The binder covers a patch where a β-strand bearing phenylalanines lies beside a helix with leucines and charged side chains, bordered by loops. The target is a bacterial undecaprenyl-phosphate 4-deoxy-4-formamido-L-arabinose transferase, possibly just one domain, and the binder is a nanobody. Every structure and outcome here is computed, and none is measured.

Target: MYQGKKIIVVLPAYNAAATLEQTVADLPGVVDEIILVDDGSSDDTIKLAQRLGLFVFAHQRNRGYGANQKSCYRLALERGADIVVMVHPDYQYDPRLVSYFASFIADDYFDVMLGSRVRSRQETLRGGMPIYKYYANRFLTFVENLATGQNLSEWHTGMRAYSREVLSSLDFSKTSDDFIFDTQVLLQIVQRKWRIGEIPVPVRYFSEASSINWRRGLRYGVGTLFLAIFYFFGYRP

Starting nanobody: QVQLQESGGGLVQAGGSLRLSCAASGSGGPIELAGWYRQAPGKQREFVAISLDDDTDYAGSVKGRFTISRDNAKNTVYLQMNSLEPEDTAVYYCNVFIGYKSYWGQGTQVTVSA

The two are predicted to dock like this:
Amino acid sequence: MYQGKKIIVVLPAYNAAATLEQTVADLPGVVDEIILVDDGSSDDTIKLAQRLGLFVFAHQRNRGYGANQKSCYRLALERGADIVVMVHPDYQYDPRLVSYFASFIADDYFDVMLGSRVRSRQETLRGGMPIYKYYANRFLTFVENLATGQNLSEWHTGMRAYSREVLSSLDFSKTSDDFIFDTQVLLQIVQRKWRIGEIPVPVRYFSEASSINWRRGLRYGVGTLFLAIFYFFGYRP
Amino acid sequence: QVQLQESGGGLVQAGGSLRLSCAASGSGGPIELAGWYRQAPGKQREFVAISLDDDTDYAGSVKGRFTISRDNAKNTVYLQMNSLEPEDTAVYYCNVFIGYKSYWGQGTQVTVSA
Repeated sequence: MYQGKKIIVVLPAYNAAATLEQTVADLPGVVDEIILVDDGSSDDTIKLAQRLGLFVFAHQRNRGYGANQKSCYRLALERGADIVVMVHPDYQYDPRLVSYFASFIADDYFDVMLGSRVRSRQETLRGGMPIYKYYANRFLTFVENLATGQNLSEWHTGMRAYSREVLSSLDFSKTSDDFIFDTQVLLQIVQRKWRIGEIPVPVRYFSEASSINWRRGLRYGVGTLFLAIFYFFGYRP
Repeated sequence: QVQLQESGGGLVQAGGSLRLSCAASGSGGPIELAGWYRQAPGKQREFVAISLDDDTDYAGSVKGRFTISRDNAKNTVYLQMNSLEPEDTAVYYCNVFIGYKSYWGQGTQVTVSA
């Protein structure tokens, strides 16, 4: 609870048993509820989440990155969240920062908060980001900012917070069930003129945490470019 | 405004069955998410069952005995409760999520006698 606002953290999970406990342990005390949505894990993710006392909802099969987030947001809103903070349970982002994400929304500075991994080239690469991901991120962000009139430091961060009003305004029938979901949501937020803030976040890249091979990464990048180009020419998600 | 009408509660002997119904009326569209919660005397309200899209989930204490279902044509949510135990005695609340808003029923009493 912060300023009378109910804060729910959502953990979209797939095979997260190795990092889940540390992620939950580092969550700040202002968090009222923690929801984990399991996307068909084959490891001990569900059992561990239950032992940690989380609210656990399990998909019967893997439905994809975007579908997992859609379930997270629907469940958080149904449980009365005023502010939803999305944290991946892979421990790449510092969960203690949740309080700062939530406070900027609760204090009415912004409607949406994004974590920015890219403050400087040296700082980001020292945090372990592979060099091809860094330059891909910079290129996609440049194109997205140009197409939308925004000046965001990046569009592809995995730590985000939303007000109830923002989430209620989104049309999830128009968003992908896969990785491009995050870009599609941001395009809807920009179209609806919600206020977007950014928080610098330290980045940790583990070799085990790299989940996208180069072919899937290329599909994601191309799909993102087409969305930005279509938006520039009048497509509205 | 969406309103919920719960029914099907009552008194039953241990080992018996009940079927709760929760009908949604009013404007607002289809049920996106539905759930059942319960509150025993002197206890906090606890999760029982939830239905989201094609997926369902249950509290461990009722798994295998209770089944949540929906009839979208009637905009109604059901809870089939089998093999009832005295510890299942509580007021049962329907919860539905329609148009990104949460709605709660008034509650229906379920009493399981030993």

Numbering runs sequentially along each chain, without an antibody scheme. All mutations are in the binder.

## L33→I/S102→Y

Problem: What does L33→I/S102→Y, in CDR1 and CDR3, do?

Solution: The modelled interaction gets much weaker. Originally, binder L33 rests against target L75 and E78, while binder S102 grazes that glutamate. The mutant cannot be placed reliably, and this design alone cannot separate the mutations.

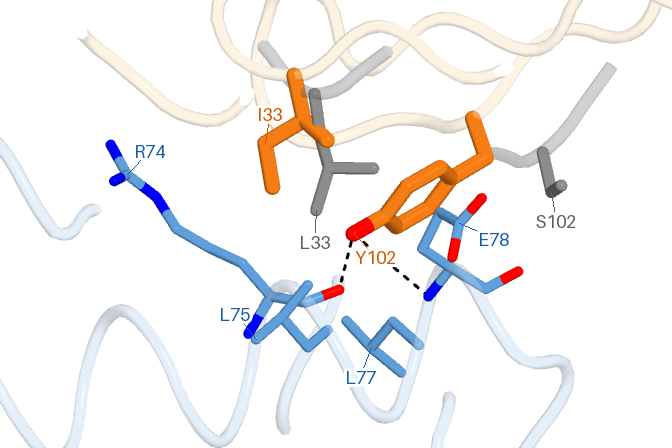
L33→I/S102→Y near target R74, L75, L77 and E78, with old side chains gray, new ones orange and target residues blue. The close-ups each come from a single predicted structure, whose polar contacts are dashed; the discussion ignores those that don't recur across predictions.

## S102→K

Problem: How does S102→K fare alone?

Solution: It weakens the modelled interaction. Serine only brushes target E78, and although lysine could in principle pair with that acid, no dependable binding position emerges.

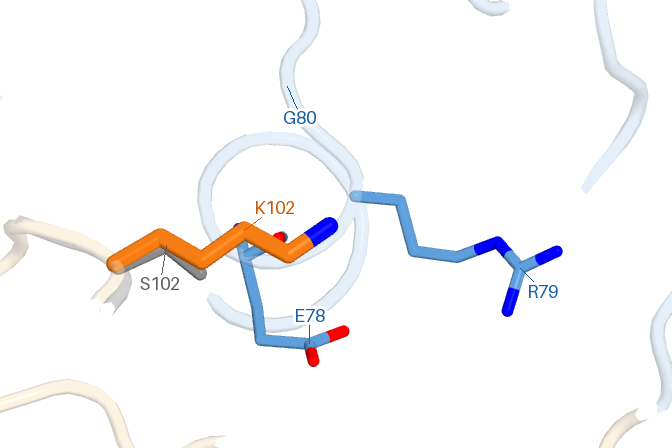
S102→K overlaid on the earlier pose, near target E78, R79 and G80.

## L33→I

Problem: And L33→I by itself?

Solution: The modelled interaction gets stronger, making this the best design so far. Isoleucine keeps target L75 and E78 and adds R74, though binder N95 loses contact with target E78. Branching nearer the backbone may fit this helix better, which implicates S102→Y in the earlier paired loss.

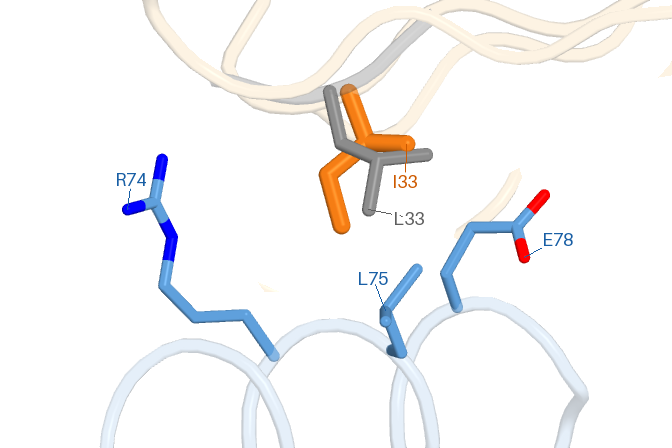
L33→I beside target R74, L75 and E78.

## D55→L

Problem: What follows from D55→L in CDR2?

Solution: A much weaker modelled interaction results. Aspartate lies against target F57, H59 and Q60, hydrogen-bonds to the Q60 backbone and forms a salt bridge with R63. Leucine can make neither polar link, probably explaining why the mutant has no reliable placement.

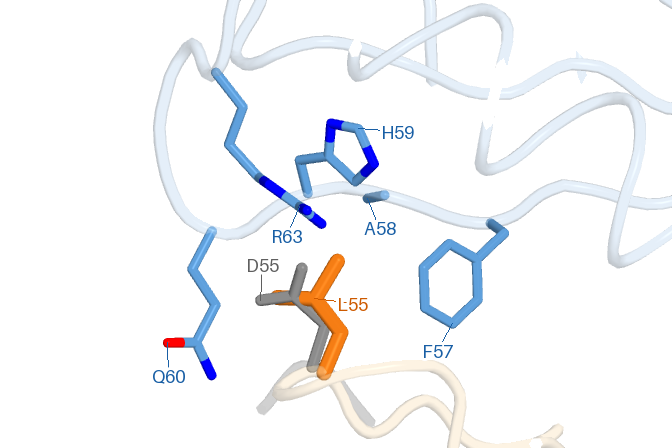
D55→L overlaid on the earlier pose, near target F57, H59, Q60 and R63.

## D57→S

Problem: What does D57→S, also in CDR2, change?

Solution: The modelled interaction becomes much stronger, and the mutation joins L33→I. Serine stays against target F57, while its hydrogen bond shifts from the target's A58 backbone to that of V56. Binder Y37 gains a hydrogen bond to target E78. A small, uncharged hydroxyl may suit the strand better than a carboxylate.

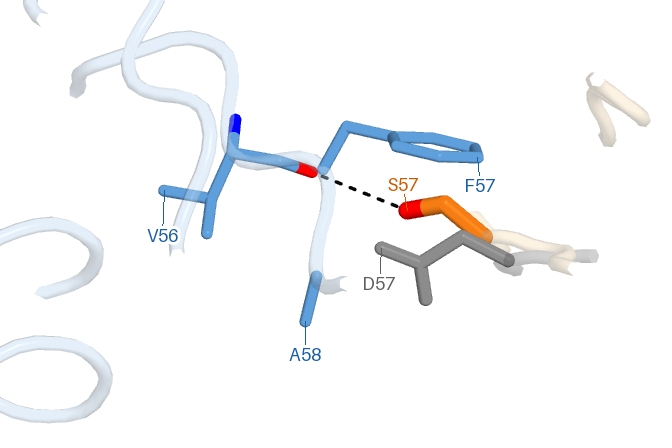
D57→S beside target V56, F57 and A58.

## D54→Y

Problem: Does D54→Y in CDR2 matter?

Solution: The modelled interaction stays about the same, so aspartate remains. A hydrogen bond from its backbone to target Q60 gives way to a glancing touch, apparently at little cost.

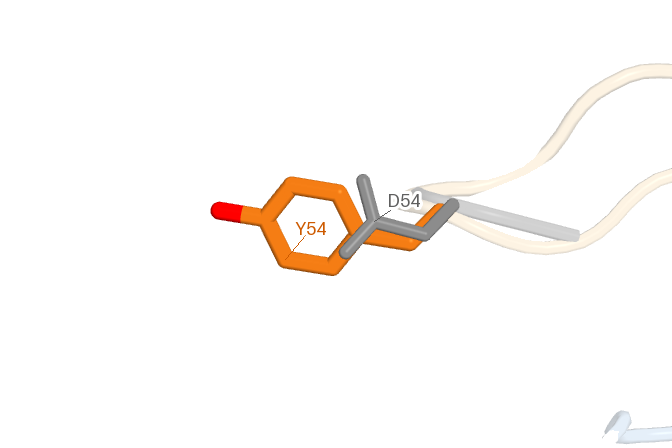
D54→Y, with no target residue near enough to draw.

## D53→E

Problem: What comes of lengthening a CDR2 acid with D53→E?

Solution: Modelled strength hardly moves, and the mutation is dropped. Either acid bridges target R63 and R74, suggesting that charge matters more than length, although binder L52 loses contact with target R74.

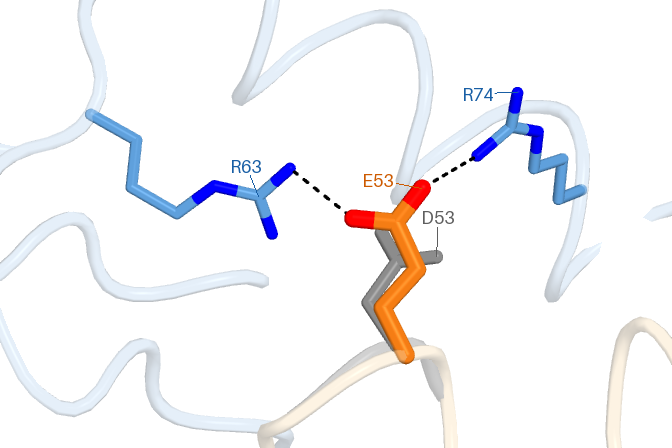
D53→E with target R63 and R74.

## D55→W

Problem: How does the aromatic mutation D55→W fare?

Solution: It makes the modelled interaction much weaker, leaving no trustworthy pose. Tryptophan cannot replace aspartate's salt bridge to target R63, and its bulk may crowd the target's Q60 backbone.

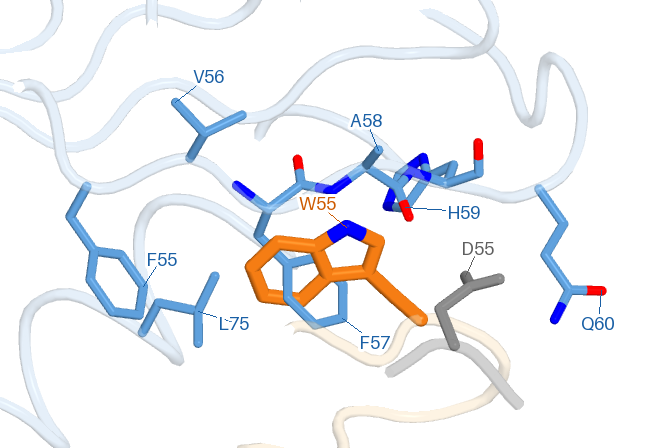
D55→W overlaid on the earlier pose, near target F57, H59 and Q60.

## I33→T

Problem: What happens with I33→T?

Solution: The modelled interaction weakens sharply. Of target R74, L75 and E78, threonine retains only E78, and binder Y100 loses target L77. Threonine branches like isoleucine but is probably too small and polar here.

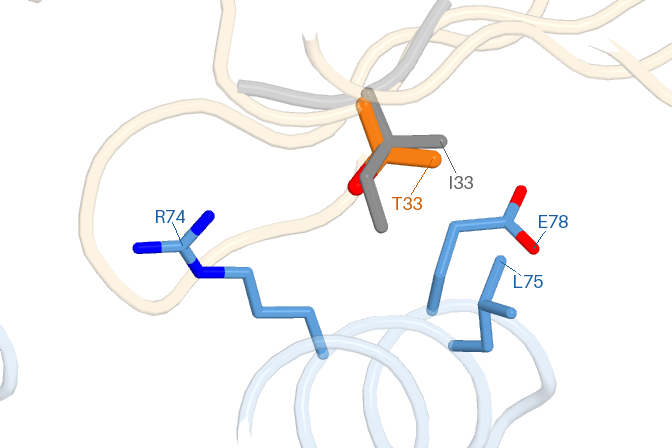
I33→T beside target R74, L75 and E78.

## G28→T

Problem: What is the effect of G28→T in CDR1?

Solution: The modelled interaction is essentially unchanged, and glycine stays. Neither residue touches the target consistently.

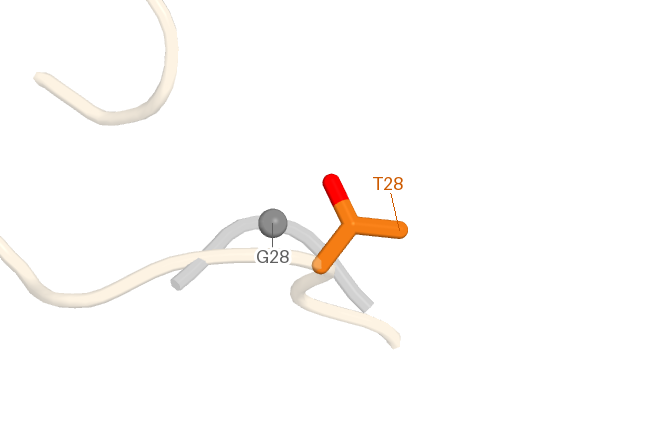
G28→T, with no target residue within drawing range.

## D55→H

Problem: What about D55→H?

Solution: The modelled interaction gets far weaker, and the binder's placement becomes uncertain. Histidine can hydrogen-bond but, like leucine and tryptophan, lacks a negative charge for target R63. Together, these designs suggest a need for a compact acid.

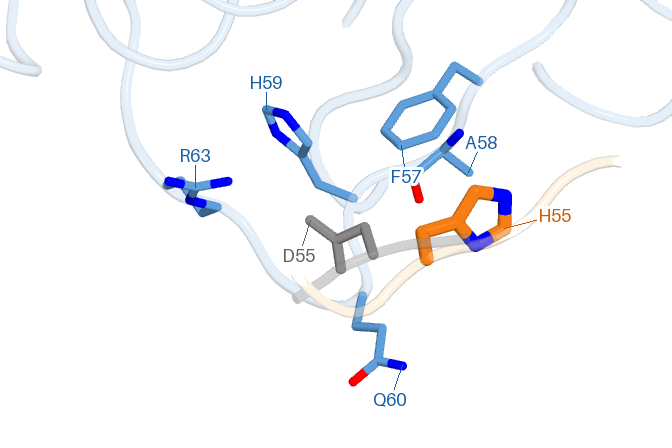
D55→H near target F57, H59, Q60 and R63.

## L52→N/T56→D

Problem: How does the CDR2 pair L52→N/T56→D perform?

Solution: It greatly weakens the modelled interaction. Leucine contacts target F57, S71, R74 and L75, whereas asparagine keeps F57 and hydrogen-bonds to S71. Binder Y100 also loses target L77. Binder position 56 skims target F57 either way, so lost packing is a plausible cause, but the added charge may contribute.

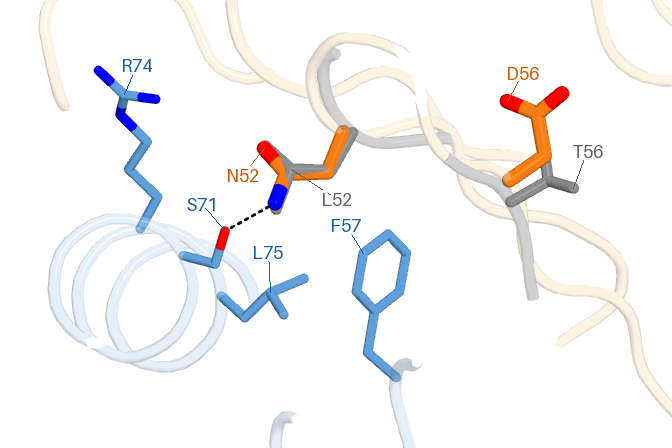
L52→N/T56→D near target F57, S71, R74 and L75.

## P30→G/D54→E

Problem: What does P30→G/D54→E, spanning CDR1 and CDR2, bring?

Solution: The modelled interaction holds about level, so the pair is set aside. Binder position 30 has no lasting contact either way. Glutamate keeps the hydrogen bond from its backbone to target Q60 and adds a salt bridge to target R61, without evident net benefit.

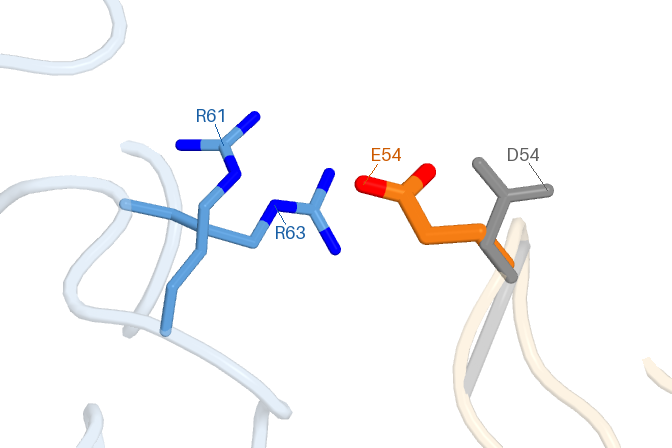
D54→E with target R61 and R63.

## F97→N

Problem: How does CDR3 respond to F97→N?

Solution: The modelled interaction becomes much weaker. Phenylalanine lies against target L77 and E78, while asparagine scarcely reaches E78, and binder Y100 loses its hydrogen bond to the target's L170 backbone. Nonpolar bulk seems important here.

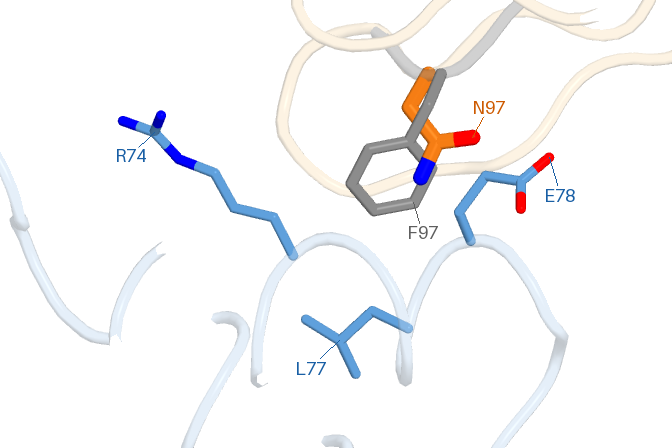
F97→N near target R74, L77 and E78.

## E32→Y

Problem: What does E32→Y do in CDR1?

Solution: Modelled binding weakens greatly. Both side chains merely graze target R74, though binder L52 loses its contact with that arginine. Lost charge attraction may matter, but the contacts do not explain so large a drop.

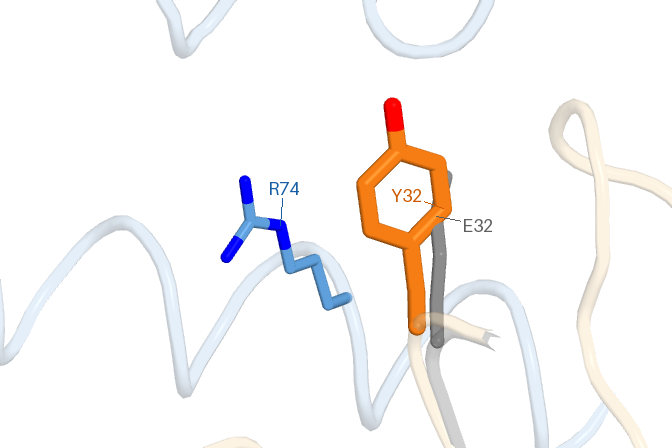
E32→Y beside target R74.

## I50→F

Problem: What results from I50→F in CDR2?

Solution: The modelled interaction is far weaker. The ring keeps target F55 but trades F57 for E78, and binder L52 loses target R74. The larger side chain probably disturbs the fit across strand and helix.

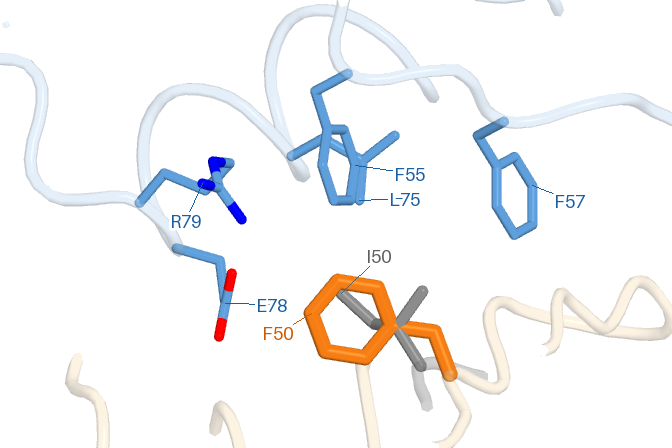
I50→F among target F55, F57, L75, E78 and R79.

## D54→E/F97→L

Problem: How does D54→E/F97→L fare?

Solution: The modelled interaction gets stronger, and both mutations are kept. Binder position 54 exchanges its hydrogen bond to target Q60 for a salt bridge with R63. Leucine keeps target L77 and E78 and adds R74. Binder Y37 and N95 gain packing against target E78, while binder Y100 trades target L77 and L170 for R74. Neither mutation is tested alone, so the credit belongs to the pair.

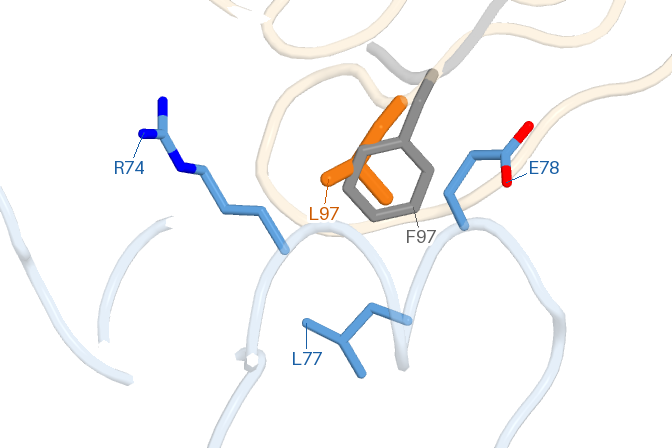
F97→L beside target R74, L77 and E78.

## What this target wants

The best design overall carries L33→I/D54→E/D57→S/F97→L. Its interface is confidently predicted, and its modelled interaction is much stronger than the starting nanobody's.

Final nanobody: QVQLQESGGGLVQAGGSLRLSCAASGSGGPIEIAGWYRQAPGKQREFVAISLDEDTSYAGSVKGRFTISRDNAKNTVYLQMNSLEPEDTAVYYCNVLIGYKSYWGQGTQVTVSA

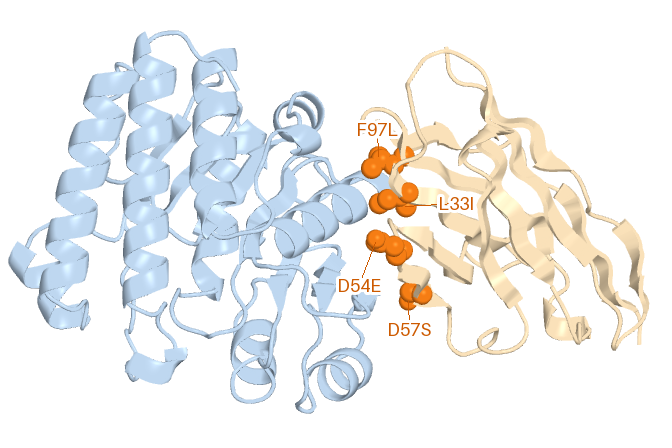
The final complex, with the target pale blue, the binder pale orange and the mutated side chains as orange spheres.

The predictions favor well-fitted nonpolar side chains across the target's strand and helix. Binder I50 and L52 cover target F57 and L75, while binder I33 and L97 meet the target helix from R74 to E78. Beside this core they favor acids facing target R63 and R74: aspartate at binder position 55, either acid at 53 and probably glutamate at 32. A small serine at binder position 57 suits the target strand's backbone, and binder positions 28, 30 and 54 appear tolerant.

In the binder, the predictions argue against removing the acid at 55, putting small polar residues at 33, 97 and probably 52, or introducing phenylalanine at 50 or tyrosine at 32. At 102 they favor serine over lysine, and probably over tyrosine.